The starting design is a 119-residue nanobody that sits against a mostly helical surface of its target, the UPF0346 protein PEPE_1063.

Target: MKKSFFEYLMTQRNPQPNNEVEEFANQAFFDQVFPKQSRDFDEISKYLELNAGYLQSMSIFDSAWQRYLESEQF

Starting nanobody: EVKLVESGGGLVQPGGSLRLSCAASGFILKFYRMGWYRQTPGKQRDLVADISSDGSTNYGDSVKGRFTISRDNTKNTVYLQMNSLKPEDTAVYYCARPFTSDRSGPVYWGQGTQVTVSS

This is the structural model for those sequences.
Amino acid sequence: MKKSFFEYLMTQRNPQPNNEVEEFANQAFFDQVFPKQSRDFDEISKYLELNAGYLQSMSIFDSAWQRYLESEQF
Amino acid sequence: EVKLVESGGGLVQPGGSLRLSCAASGFILKFYRMGWYRQTPGKQRDLVADISSDGSTNYGDSVKGRFTISRDNTKNTVYLQMNSLKPEDTAVYYCARPFTSDRSGPVYWGQGTQVTVSS
Repeated sequence: MKKSFFEYLMTQRNPQPNNEVEEFANQAFFDQVFPKQSRDFDEISKYLELNAGYLQSMSIFDSAWQRYLESEQF
Repeated sequence: EVKLVESGGGLVQPGGSLRLSCAASGFILKFYRMGWYRQTPGKQRDLVADISSDGSTNYGDSVKGRFTISRDNTKNTVYLQMNSLKPEDTAVYYCARPFTSDRSGPVYWGQGTQVTVSS
């Protein structure tokens, strides 16, 4: 994997979000302490559990992570 | 909100079997390590079995060969098949999701389900 999760997530931003992952991306853009260089599921998951009040459910992050993994496959 | 709800406990005779279920919500099960712990009266919680995100399993010595942890990612549910039950297996059984795969930090716990093995 060459792209960080945050870099992937920023490609999912949408001014008129159509789903919860796009809304997550929009809100994470303003999260200045997000671990933006990380590719590590545990690090990001723990960060969001402890810090991301804007995230309504961890299932949203888990879905975004699945899309990230798929984006890194051929 | 992360929630873990155990079911399947009850009273069973020695040598009997039970299957515990842990229904998970608020996260997608396949990405996380999950475990079963038990607590007997007067003792601390002990690891019974865990299963990593890649499917690797680990068992406490006293249950190896008798208990099997498994999961169904399509149902977001973890199972503990308990065979050849003994009175010393009597305990409250808890489903657990550690925050991290190394289990060094906080843990989400279920409410527990009572298993009683007696004749």

All structures and binding changes described here are computational predictions, not observations. Residues are numbered sequentially along each chain, not by an antibody scheme.

The nanobody's CDR1 loop lies against target Phe41 and the stretch from Met58 to Gln66, while CDR3 meets target Asp42, Lys46, Glu49 and Leu50. Each mutant makes one swap in the template, the best nanobody so far.

Problem: What does Tyr32→Leu do in CDR1?

Solution: The modelled interaction gets much weaker. Tyr32 rests against target Phe41 and Asp62 and hydrogen-bonds to the latter, whereas the mutant has no reliable placement. Leucine probably falls short in both shape and hydrogen bonding.

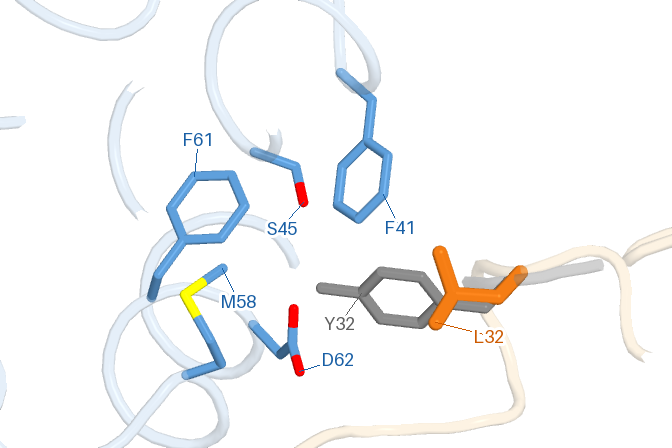
Tyr32→Leu is overlaid on the template's pose, with the old side chain gray, the new one orange, and target Phe41, Ser45, Met58, Phe61 and Asp62 blue. Only one of the repeated predictions is pictured each time, with dashes for its possible hydrogen bonds; a bond that most other predictions lack is treated as absent in the text.

Problem: How does the neighboring swap Phe31→Met fare?

Solution: It is disfavored by the calculation. Methionine touches the same target residues as phenylalanine (Phe41, Asp62, Trp65 and Gln66), but binder Lys30 loses its hydrogen bond to target Gln66. A flexible chain may fill this partly aromatic patch less snugly than a phenyl ring.

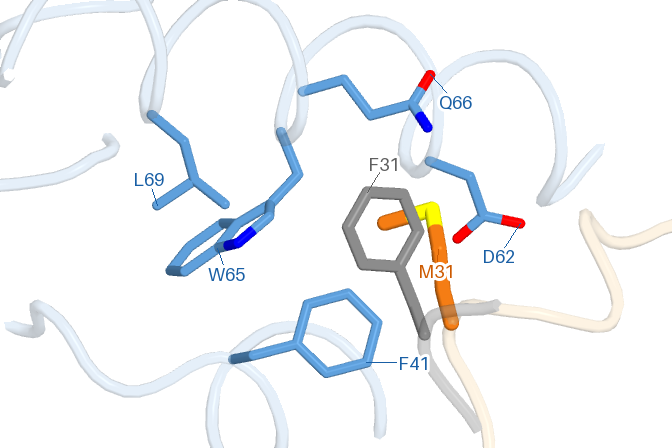
Phe31→Met is shown with target Phe41, Asp62, Trp65 and Gln66.

Problem: What about Phe31→Lys?

Solution: This is predicted to impair binding severely, and no dependable complex emerges. Lysine would bring a charge to where the ring meets target Phe41 and Trp65, probably a costly burial even with target Asp62 nearby.

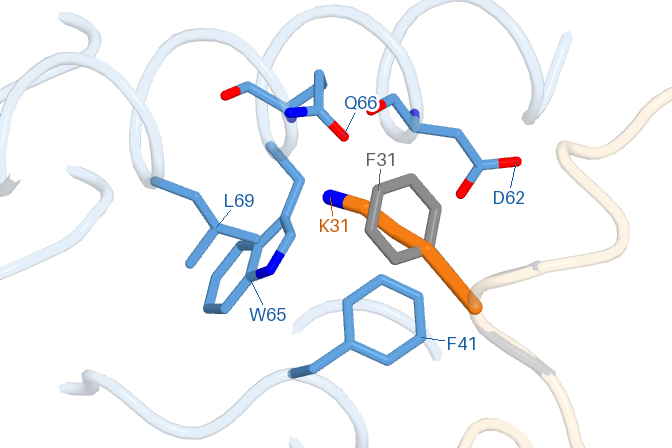
Phe31→Lys is overlaid on the template's pose beside target Phe41, Asp62 and Trp65.

Problem: What follows from Tyr32→Met?

Solution: Affinity is expected to drop sharply, and the nanobody's position becomes uncertain. Methionine offers a nonpolar surface for target Phe41, but presumably cannot reproduce tyrosine's fit or its hydrogen bond to target Asp62.

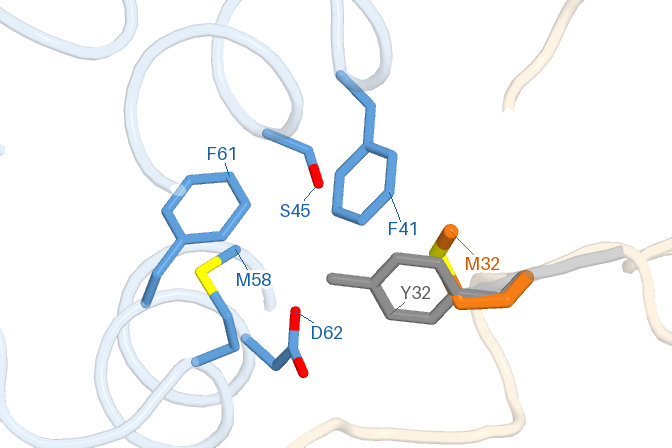
Tyr32→Met is overlaid on the template's pose near target Phe41 and Asp62.

Problem: In CDR3, what is the effect of Thr100→Leu?

Solution: The calculation strongly disfavors it. Thr100 nestles against target Asp42 and Lys46, while the mutant cannot be placed with confidence. A larger, wholly nonpolar side chain may suit these charged neighbors poorly.

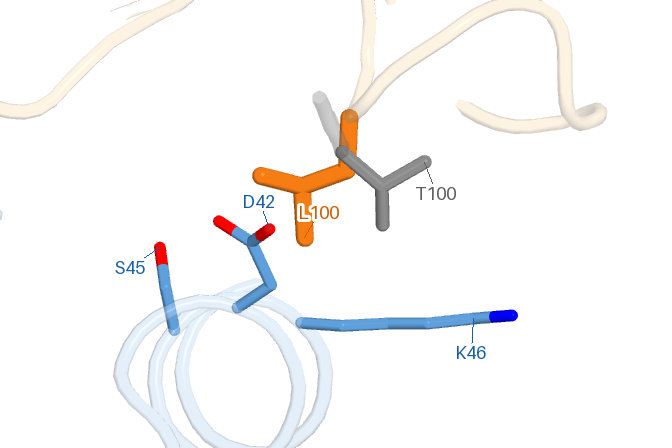
Thr100→Leu appears with target Asp42, Ser45 and Lys46.

Problem: One residue along, what does Ser101→Asn do?

Solution: The modelled interaction gets stronger, and this mutant becomes the template. Like serine, asparagine hydrogen-bonds to target Asp42 through both backbone and side chain. Its amide might meet the carboxylate at a better angle, but the unchanged contacts do not explain the gain.

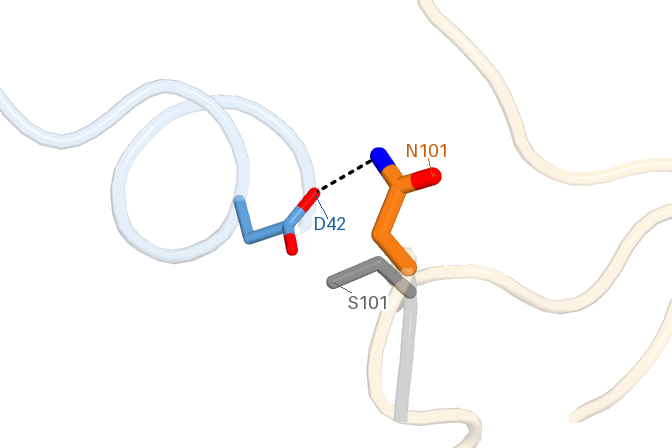
Ser101→Asn is shown beside target Asp42.

Problem: How does Gly105→Trp in CDR3 compare with the template?

Solution: It is expected to reduce affinity greatly. Gly105 only grazes target Lys46, and tryptophan finds no lasting partner. Binder Tyr32 gains a hydrogen bond to target Ser45, but binder Asn101 loses its side-chain bond to target Asp42. Replacing flexible glycine with so much bulk may distort the loop.

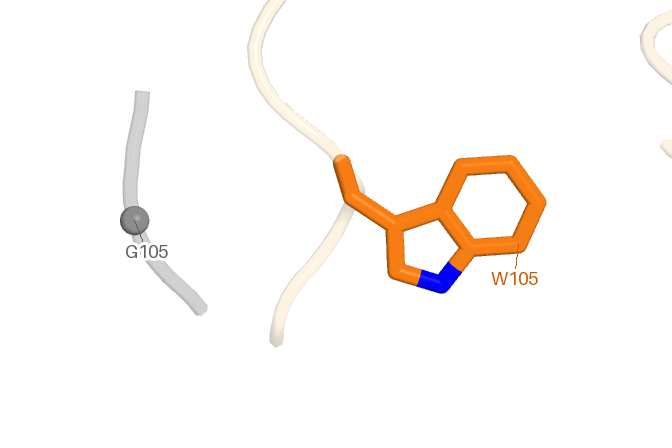
Gly105→Trp is shown with the template overlaid on the mutant's pose.

Problem: Back in CDR1, what comes of Gly26→Phe?

Solution: Predicted binding is badly impaired, with no trustworthy arrangement of the two proteins. In the template, Gly26 forms a backbone-to-backbone hydrogen bond with target Ser59. That close approach may depend on glycine's small size and conformational freedom.

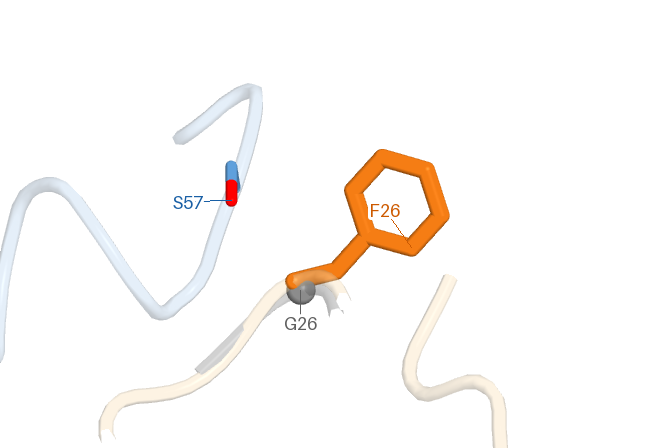
Gly26→Phe is overlaid on the template's pose next to target Ser57.

Problem: What happens with Arg97→His in CDR3?

Solution: The modelled interaction becomes far weaker. Arg97 forms a salt bridge with target Glu49, and the mutant has no convincing binding mode. Histidine, shorter and mostly uncharged, probably cannot stand in for arginine in that pairing.

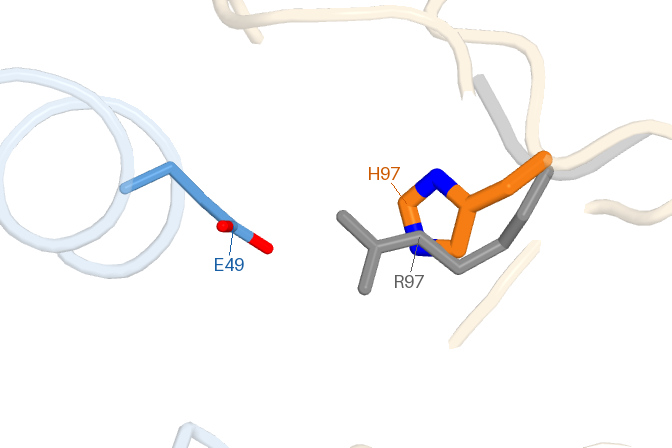
Arg97→His is overlaid on the template's pose beside target Glu49.

Problem: How does the calculation treat Tyr108→Arg, at the other end of CDR3?

Solution: It disfavors the swap. Tyrosine lies against target Glu49 and hydrogen-bonds to it; arginine keeps the contact and forms a salt bridge instead. Since binder Arg97 already pairs with that glutamate, a second positive charge may not repay the cost of shedding water.

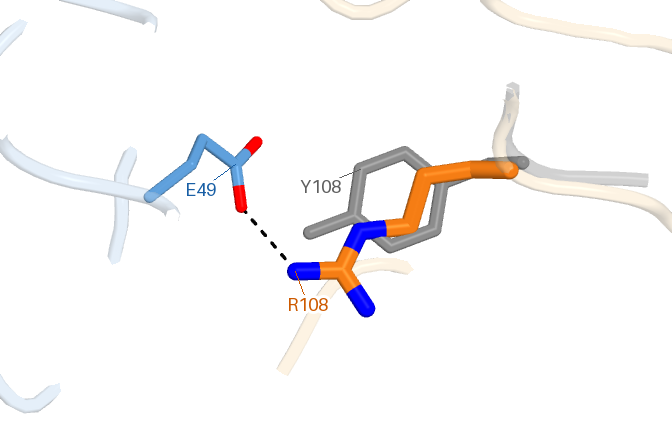
Tyr108→Arg appears with target Glu49.

Problem: What does Tyr32→Trp bring to CDR1?

Solution: A large loss of affinity is expected. Tryptophan keeps tyrosine's contacts, including the hydrogen bond to target Asp62, and also reaches target Ser45 and Met58. Elsewhere, binder Phe31 picks up target Leu69, and binder Asp102 forms a salt bridge with target Lys46. However, binder Phe31, Phe99 and Thr100 lose touch with target Gln66, Leu50 and Asp42, respectively. The larger ring seems to shift how both loops sit, at a cost the new contacts do not cover.

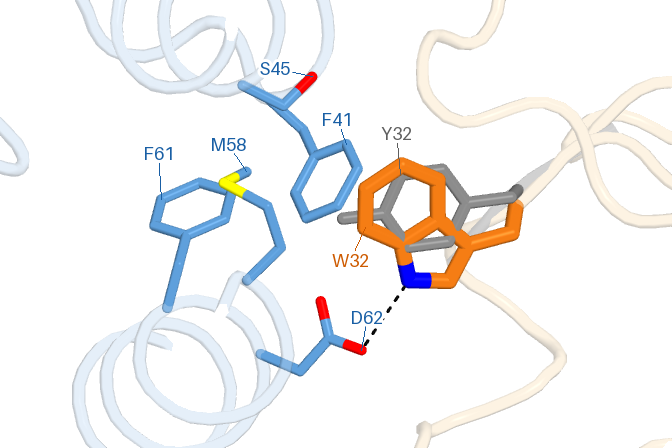
Tyr32→Trp is shown among target Phe41, Ser45, Met58, Phe61 and Asp62.

Problem: And what of Phe31→Tyr?

Solution: This mutant is heavily disfavored by the calculation, which yields no reliable complex. The only addition is a hydroxyl, which may lack room or a hydrogen-bond partner where the ring meets target Phe41 and Trp65.

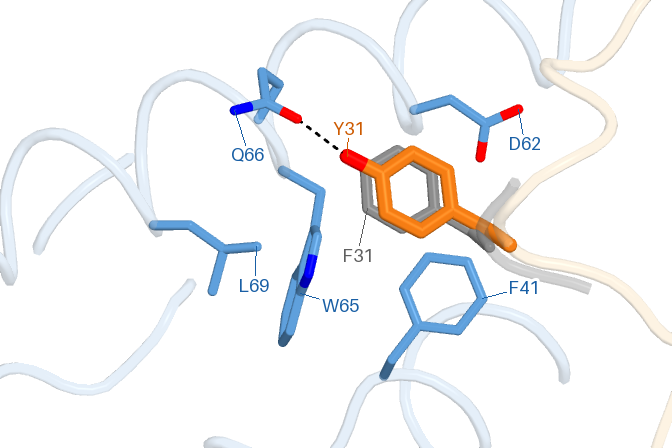
Phe31→Tyr appears with target Phe41, Asp62, Trp65 and Gln66.

Problem: How does Ile28→Val in CDR1 turn out?

Solution: It is predicted to impair binding. Valine retains both the backbone hydrogen bond to target Asp62 and the packing against it, so the contacts give no clear cause. With one carbon fewer, it may simply bury less surface.

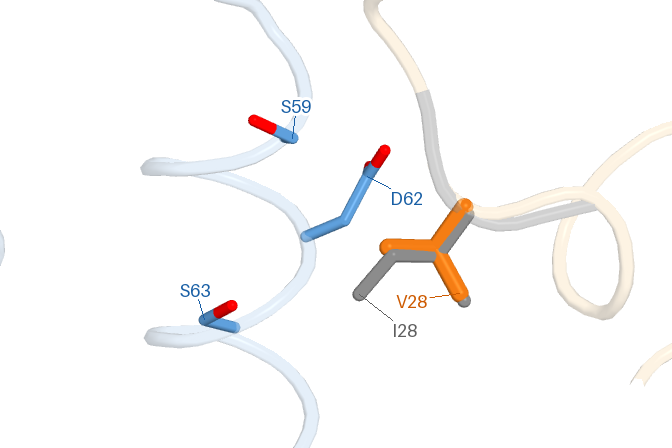
Ile28→Val is shown with target Ser59, Asp62 and Ser63.

Problem: What is the result of Phe99→Ser in CDR3?

Solution: The modelled interaction weakens greatly, leaving the nanobody's placement in doubt. Phe99 covers target Glu49 and Leu50, and small, polar serine probably cannot replace that broad hydrophobic surface.

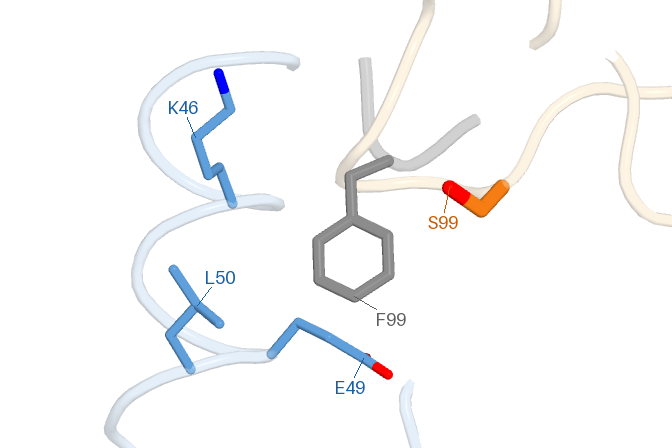
Phe99→Ser appears with target Lys46, Glu49 and Leu50.

Problem: What does Asn101→His do in the same loop?

Solution: It is predicted to improve binding and is carried forward as the template. Histidine keeps the backbone and side-chain hydrogen bonds to target Asp42 and also presses against that residue. Meanwhile, binder Gly26 regains a backbone hydrogen bond to target Met58 that the starting design had. The ring plausibly helps by adding contact surface while preserving the polar pairing.

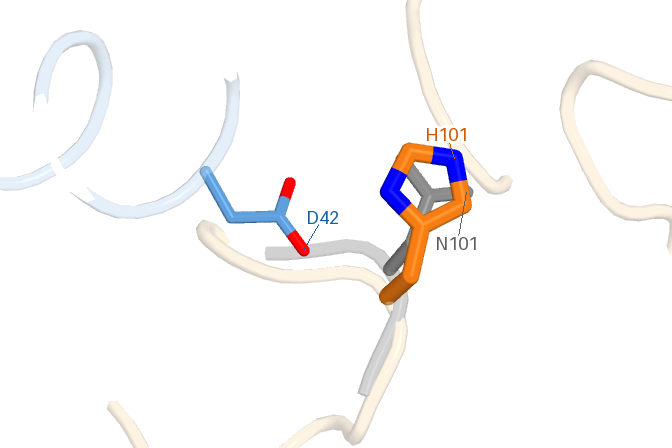
Asn101→His is shown beside target Asp42.

Problem: How does Phe31→Val in CDR1 fare?

Solution: It is expected to reduce affinity steeply, and the model settles on no credible complex. Valine is hydrophobic, but probably too short to span target Phe41, Asp62, Trp65 and Gln66 as phenylalanine does.

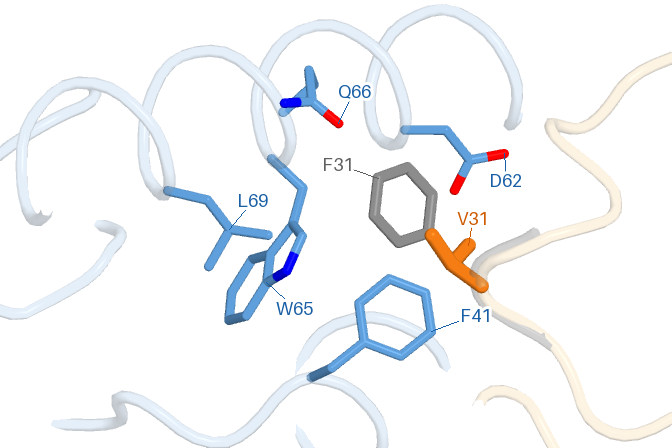
Phe31→Val is overlaid on the template's pose near target Phe41, Asp62, Trp65 and Gln66.

The best design overall differs from the start only by Ser101→His, reached by way of asparagine. The calculation strongly favors it over the starting nanobody and models its interface with confidence.

Final nanobody: EVKLVESGGGLVQPGGSLRLSCAASGFILKFYRMGWYRQTPGKQRDLVADISSDGSTNYGDSVKGRFTISRDNTKNTVYLQMNSLKPEDTAVYYCARPFTHDRSGPVYWGQGTQVTVSS

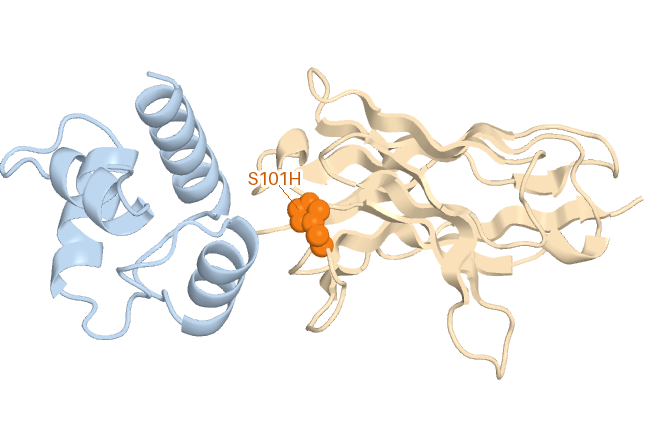
The whole final complex shows the target in pale blue and the nanobody in pale orange, with its His101 side chain as orange spheres.

Against this target, the predictions favor closely fitted aromatic rings together with partners for its acidic residues. In CDR1, they prefer phenylalanine at 31 against target Phe41 and Trp65, and tyrosine at 32 for its fit and its hydrogen bond to target Asp62. Glycine at 26 appears to let the backbones pair, and isoleucine is preferred to valine at 28.

In CDR3, they favor arginine at 97 and tyrosine at 108 for target Glu49, phenylalanine at 99 over target Leu50, and small, polar threonine at 100. Position 101 calls for a hydrogen-bond partner for target Asp42, with histidine, which also packs there, the best of those tried. The predictions argue against adding bulk at binder Gly26 or Gly105, removing Arg97's salt bridge, or replacing the interface rings, even with close aromatic relatives at 31 and 32.